Scientist: Here are the target and the starting minibinder.

Target, a NUDIX hydrolase from the Terrabacteria group: MYVTEELLAAAARRWGEPRRLELEFAITPRERGVIHSTSQPDRAHDVTFFIEHDGRFAVIAKPFFPPGVWRAPSGGLLPGEDIETGAKREALEETGLEIELRHYLLRIEARFTLDGEIEPWRTQVFLTRAASGDLAPRDTREIRAARWATREEIQGPIRAALLATGYPLFRYRVALTDATFERMDEVAAAR

Starting design: MKEERKEYLEYELEKLKQNLYESADLIIYYAANGANPDDLKKMIRDFIELLEHFREVEKEYEEV

Computed backbone of the complex, before any changes:
Amino acid sequence: MYVTEELLAAAARRWGEPRRLELEFAITPRERGVIHSTSQPDRAHDVTFFIEHDGRFAVIAKPFFPPGVWRAPSGGLLPGEDIETGAKREALEETGLEIELRHYLLRIEARFTLDGEIEPWRTQVFLTRAASGDLAPRDTREIRAARWATREEIQGPIRAALLATGYPLFRYRVALTDATFERMDEVAAAR
Amino acid sequence: MKEERKEYLEYELEKLKQNLYESADLIIYYAANGANPDDLKKMIRDFIELLEHFREVEKEYEEV
């Protein structure tokens, strides 16, 4: 099991109690193939990190993304890997950045539905920071490009491009991203 | 070492398979939403390259 209650409780103690968010999206059999884990029940997860540097956030595009489509870096934990180690590993791979985890913002339970069946997915969202702004993705077969984007770009043209695809999993990414910025505002106001 | 290499390649193959599914889905949804034909051609070429890479890794896995 990759994501346990104990692991999430430890993360909450270190980086703050996240907002819990439940989302539901209808999918097709093809999207089920992207989501479904055939080897272990708990592989249907990711950790998504909003890496801040100088008021901007790192976003990535895979080689097959349509023009203008970008998203926050994310990846799955390895068996037995804690969240900090996994987040740092994935950030280095996808962006070349060394990160520090700052806030555990969201604990998301997604329900992807198809013909009365539910494919569960879990996403843990963190605000992180990078000391260096030097983007150099190391996994160049998986990552076409990484760039810095402002909140305005992410909530404007990037959001619009994601929605314009019509792709349900990108609608999930939009919902996640919208909630993340709301959480960032809440954390900032509570300070 | 032989088992560690096989486990690594299994992980890579699973990742590539998930990317193949996502790439195919994006092509279908983008086409259905009035995609620019040149962008669609590029996405198809990207899918083909991903499939070729998957086959390369698959072949290495079979040889270990």

How does the binder sit?

Colleague: Every structure and binding outcome here is computed, not measured. The binder's first helix makes most of the contacts, with L26 against the target's F64, F65, Y167 and F170, and Y29 against its E31 and G166 to P168. The second helix lies along the target's P63 to P67 loop and reaches its R141.

Scientist: Taking the best design so far as the parent, what is expected of D25S?

Colleague: Likely much improved binding, so this mutant becomes the parent. The aspartate forms a salt bridge with the target's R30 but sits near its negative E31. Serine gives up the bridge, hydrogen-bonds to E31 and still touches the target's Y167. Relieving that repulsion probably helps, as may new contacts by the binder's E14 and K17.

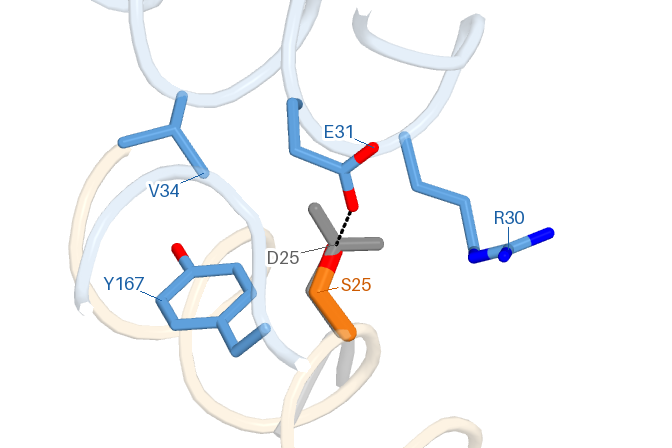
D25S near the target's R30, E31, V34 and Y167, with the old side chain gray, the new one orange and target residues blue. Here and below, any dashes link polar atoms that lie close in one sampled model; a bond that most other predictions lack is treated as absent in the text.

Scientist: Does E22F impair binding?

Colleague: Yes, severely in the prediction. The glutamate pairs with the target's K62, hydrogen-bonds to its Y167 and rests on its F64. Phenylalanine can make neither polar link, and the mutant finds no reliable placement.

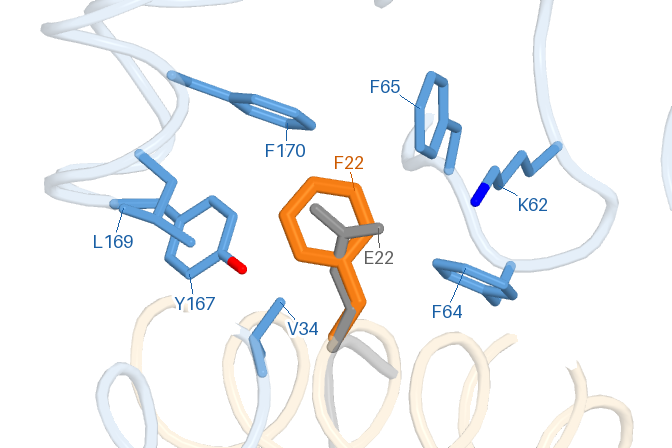
E22F, overlaid on the parent's pose, near the target's K62, F64 and Y167.

Scientist: Y8L with Y29R: better, worse or equivalent?

Colleague: A far worse predicted binder, with no convincing pose. The binder's Y8 has no stable contact here, whereas its Y29 hydrogen-bonds to the target's E31 and lies against G166 to P168. Losing that ring is the likelier cause, though neither replacement is tested alone.

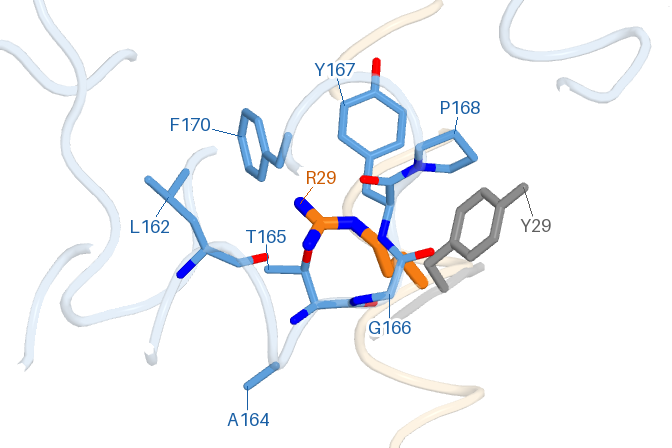
Y29R, overlaid on the parent's pose, near the target's G166, Y167 and P168.

Scientist: Would K42F strengthen the grip?

Colleague: No, the predicted grip is far weaker and the placement uncertain. The lysine, on the second helix, is near the target's positive R144, so removing its charge looks harmless. The contacts don't explain this result.

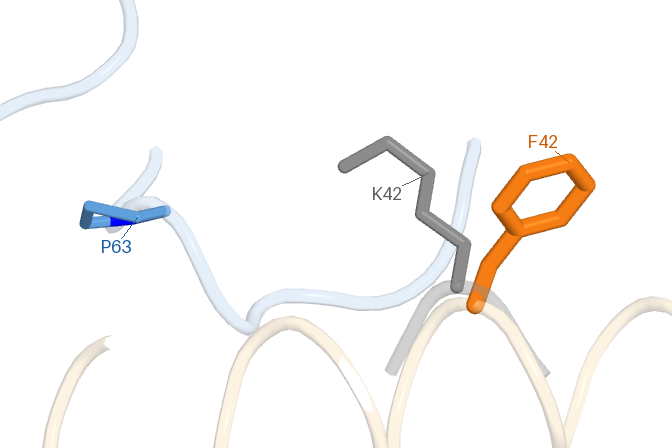
K42F, overlaid on the parent's pose, near the target's P63.

Scientist: Does the E14M mutant bind more tightly?

Colleague: No, predicted binding is essentially unchanged, and the parent stays. Methionine keeps the contact with the target's T38 but loses a hydrogen bond to S39 and a salt bridge to R43, suggesting those links are dispensable.

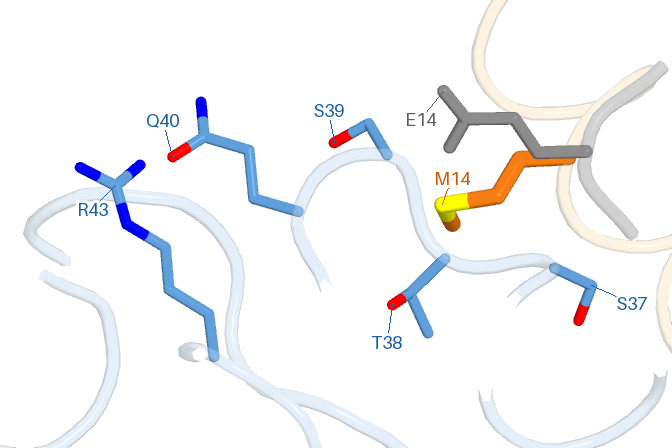
E14M near the target's T38, S39 and R43.

Scientist: What is the outlook for E22P with Y30F?

Colleague: Likely badly impaired, with no dependable pose. Proline removes the binder's links from E22 to the target's K62 and Y167, and tends to disrupt a helix. That seems more damaging than taking a hydroxyl off the binder's Y30, which lies on the target's P66.

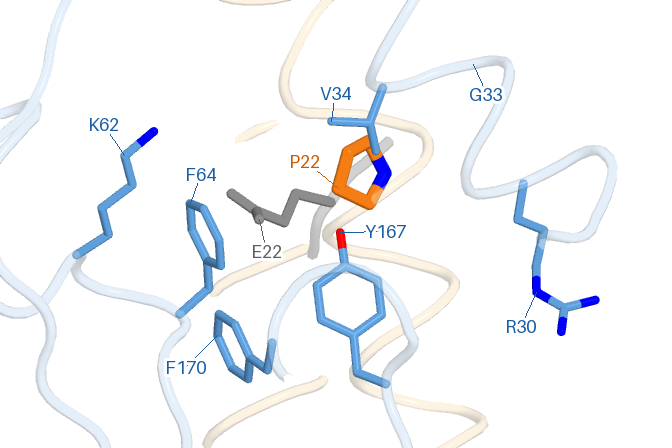
E22P, overlaid on the parent's pose, near the target's K62, F64 and Y167.

Scientist: Do E22S, D46L and H53D together harm binding?

Colleague: Yes, heavily, by prediction, and no clear pose emerges. Serine is probably too short for the glutamate's links, leucine alters a contact with the target's F64, and aspartate replaces a histidine hydrogen-bonded to the target's R141. Their effects can't be separated.

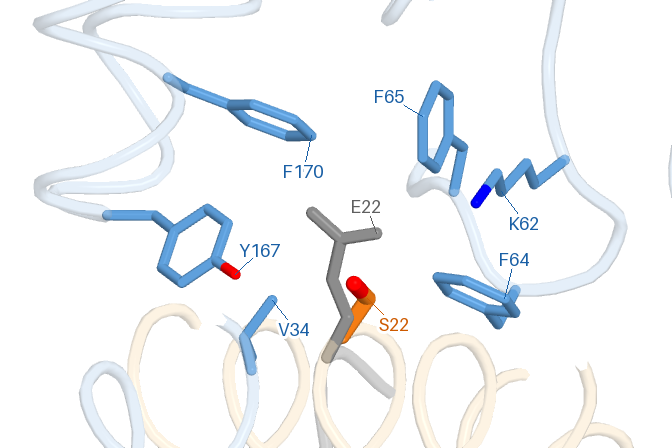
E22S, overlaid on the parent's pose, near the target's K62, F64 and Y167.

Scientist: How does E12Q with S25W compare?

Colleague: It is predicted to be far worse, without a settled position. The binder's E12 makes no lasting contact, while its S25 sits against the target's E31 and Y167. Tryptophan may simply be too large there.

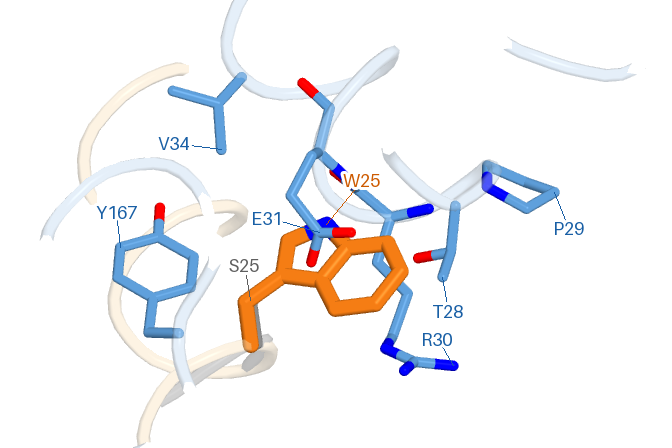
S25W, overlaid on the parent's pose, near the target's R30, E31 and Y167.

Scientist: Would E14S with S23A strengthen the hold?

Colleague: Yes, predicted binding improves, and both are carried forward. The binder's S14 only grazes the target's S37 and T38, giving up the glutamate's polar links, while A23 keeps serine's contact with the target's F64. Alanine favors helices and suits an aromatic neighbor, but either replacement could be responsible.

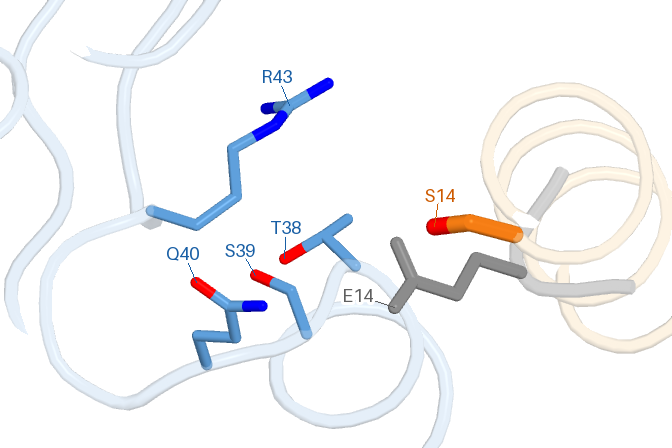
E14S near the target's T38, S39 and R43.

Scientist: On this parent, does E22F bind more tightly?

Colleague: No, predicted binding is weaker, although this time there is a pose. The ring touches the target's K62, F64, F65, Y167 and F170, but the salt bridge to K62 is gone. Extra aromatic packing apparently doesn't make up for the glutamate.

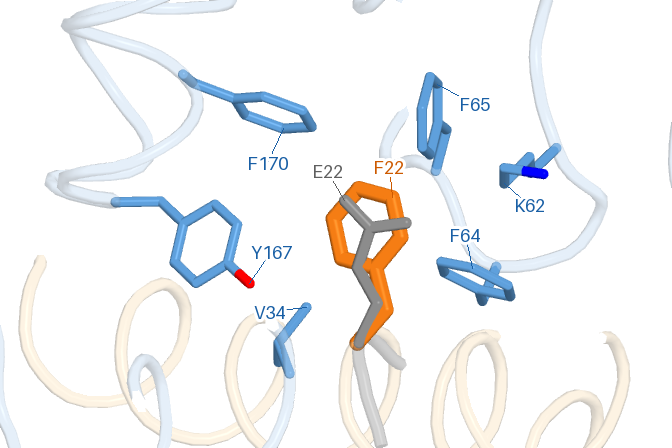
E22F near the target's K62, F64, F65, Y167 and F170.

Scientist: What is expected of Y21H with F47R?

Colleague: Likely improved, giving a new parent. Histidine keeps tyrosine's packing on the target's G33 and V34, and the binder's position 47 has no regular contact before or after. The binder's Q18 gains a hydrogen bond to the backbone of the target's V34, while its E22 loses the salt bridge, so that bridge isn't indispensable. The source of the gain is unclear.

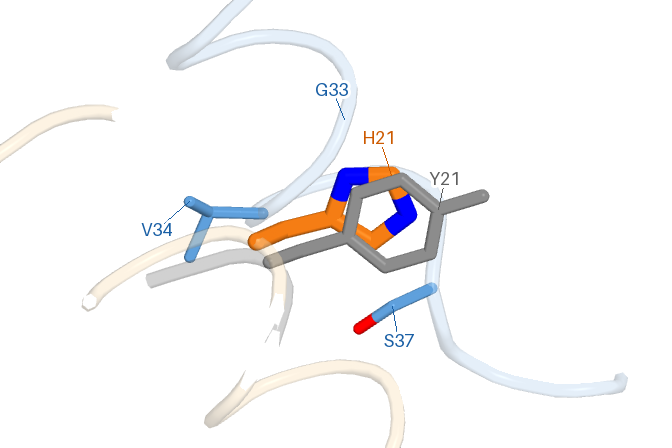
Y21H near the target's G33, V34 and S37.

Scientist: Do E7I, E12K and N19D impair binding?

Colleague: No, they are predicted to improve it, and all three are kept. Isoleucine makes a new contact with the target's P79. Lysine turns repulsion from the target's E142 into salt bridges with E142 and D139. Aspartate trades asparagine's hydrogen bonds for a salt bridge with the target's K62, though it lies near E142 too. The binder's Y8 also gains a hydrogen bond to the target's E93. Better charge matching plausibly contributes, but no replacement is isolated.

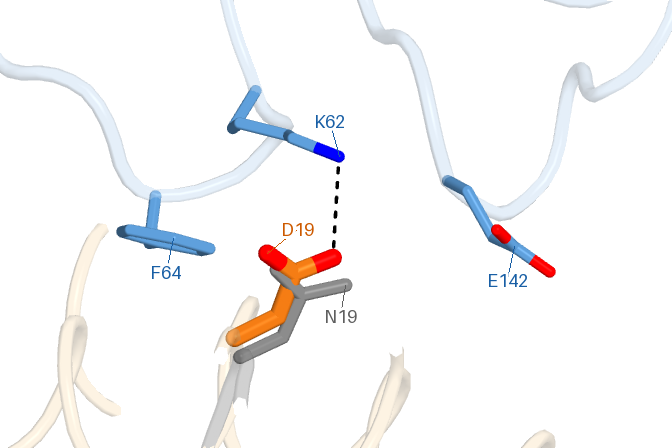
N19D near the target's K62, F64 and E142.

Scientist: Y8M with Y11D: better, worse or equivalent?

Colleague: Far worse, as modelled. Methionine loses the hydrogen bond to the target's E93. The binder's Y11 packs on the target's L78 and hydrogen-bonds to its E90 and G76 backbone; aspartate keeps only the L78 contact and brings negative charge near E90. This acidic patch seems to prefer the tyrosines.

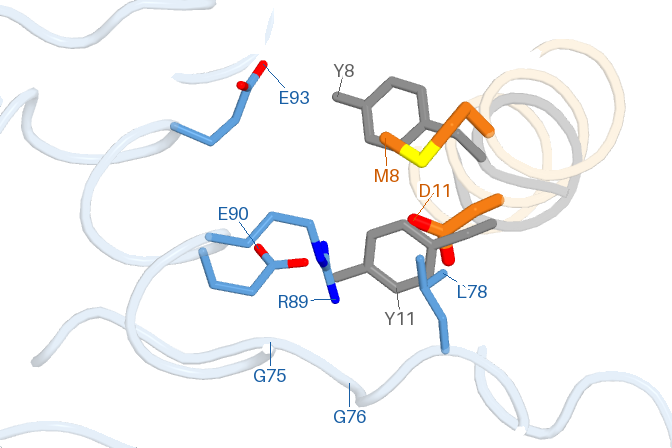
Y11D and Y8M near the target's G76, L78, E90 and E93.

Scientist: Would K17R with D46G tighten the grip?

Colleague: No, predicted binding stays roughly level, so neither is kept. Arginine touches the target's S37 as lysine does. Glycine gives up most of aspartate's packing on the target's P63 and F64, which suggests that contact is minor.

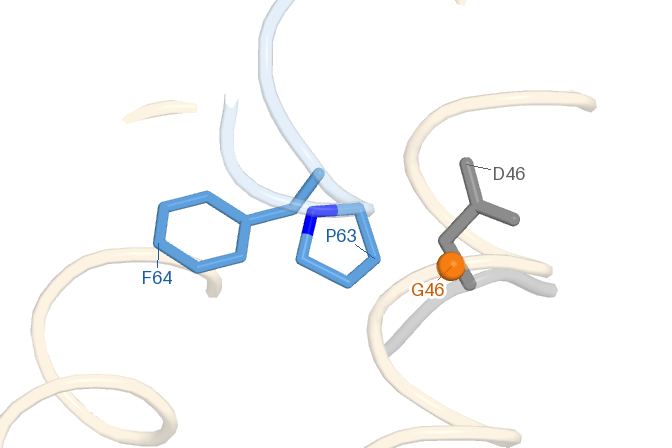
D46G near the target's P63 and F64.

Scientist: Does the mutant with Y11N, N33M and E49P bind more tightly?

Colleague: No, it is predicted to be far weaker, with no trustworthy pose. Asparagine lacks tyrosine's reach toward the target's G76 and E90, and methionine cannot replace the side-chain hydrogen bond to the target's T165 backbone. The binder's E49 hardly contacts the target, but proline could distort the second helix. Any of these might matter.

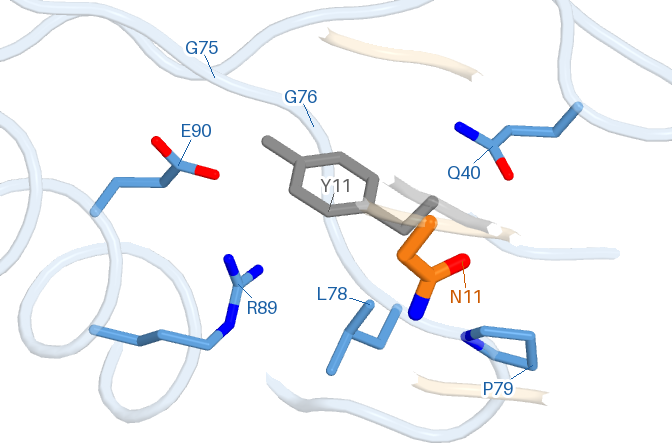
Y11N, overlaid on the parent's pose, near the target's G76, L78 and E90.

Scientist: What is the outlook for Y8L, S25P and Y29F?

Colleague: Likely impaired. Each removes a hydroxyl that bonds to a target glutamate: E93 for the binder's Y8, and E31 for its S25 and Y29. Phenylalanine preserves the ring's packing, but leucine only brushes the target, and proline may strain the helix. The lost hydrogen bonds are a plausible shared cause.

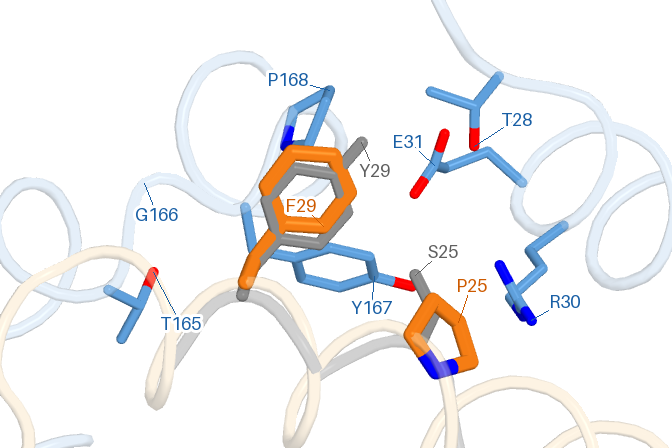
Y29F and S25P near the target's R30, E31, Y167 and P168.

Scientist: Does Q18F with Y30F hurt binding?

Colleague: No, predicted binding is about the same, and the parent stands. The binder's F18 keeps the target's V34 and trades T38 for W121. Its F30 still lies on the target's P66 and T165, adding P67, so that tyrosine's hydroxyl seems unnecessary.

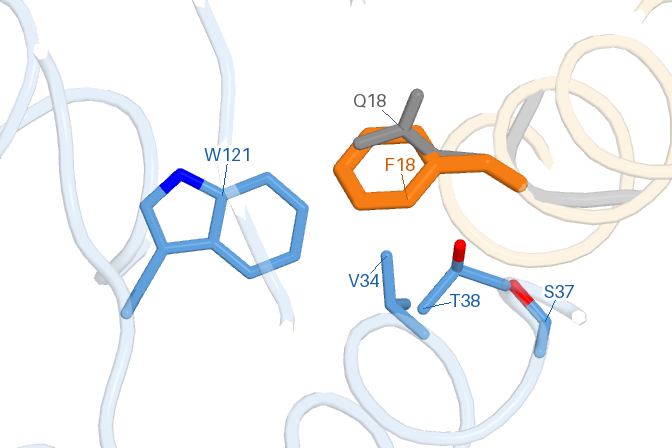
Q18F near the target's V34, S37, T38 and W121.

Scientist: And K17R alone: better, worse or equivalent?

Colleague: Equivalent in the prediction, so it isn't kept. Lysine rests on the target's S37 and arginine just skims it, with the charge unchanged.

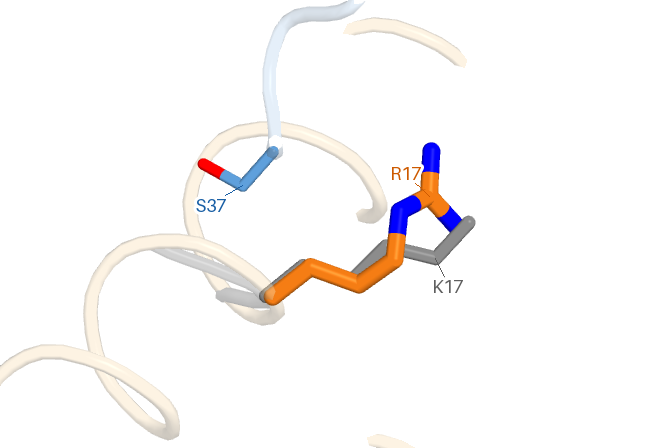
K17R near the target's S37.

Scientist: Which design comes out best overall?

Colleague: The one carrying E7I, E12K, E14S, N19D, Y21H, S23A, D25S and F47R. It is predicted to bind far better than the start, with a confidently modelled interface.

Final design: MKEERKIYLEYKLSKLKQDLHEAASLIIYYAANGANPDDLKKMIRDRIELLEHFREVEKEYEEV

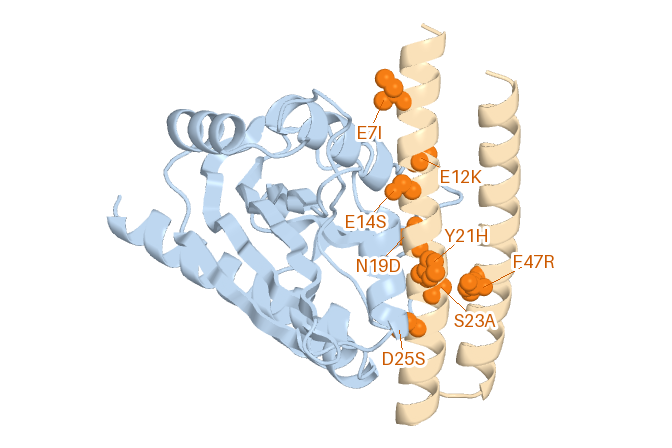
The final complex, target pale blue and binder pale orange, with side chains that differ from the start as orange spheres.

Scientist: So what does this target want from a binder?

Colleague: The predictions favor one long helix covering an aromatic patch and the polar sites around it. In the middle, the binder's L26 and A23 supply nonpolar packing on the target's F64, though L26 is never varied. Glutamate is preferred at binder position 22, beside the target's Y167. A small, neutral serine at binder position 25, the clearest single gain, joins tyrosine at 29 in hydrogen-bonding to the target's E31.

Toward the start of the helix, the favored binder has tyrosines at 8 and 11 for the target's E93 and E90, lysine at 12 for its D139 and E142, and aspartate at 19 for its K62. That evidence comes from combined replacements. Binder positions 14, 17, 18, 30 and 46 look more tolerant.

The predictions argue against negative charge facing the target's E31 or E90, and against phenylalanine at binder position 22 or 42. Mutants with tryptophan at 25, a proline within a helix, or no tyrosine at 11 or 29 also fare worse, always alongside other replacements.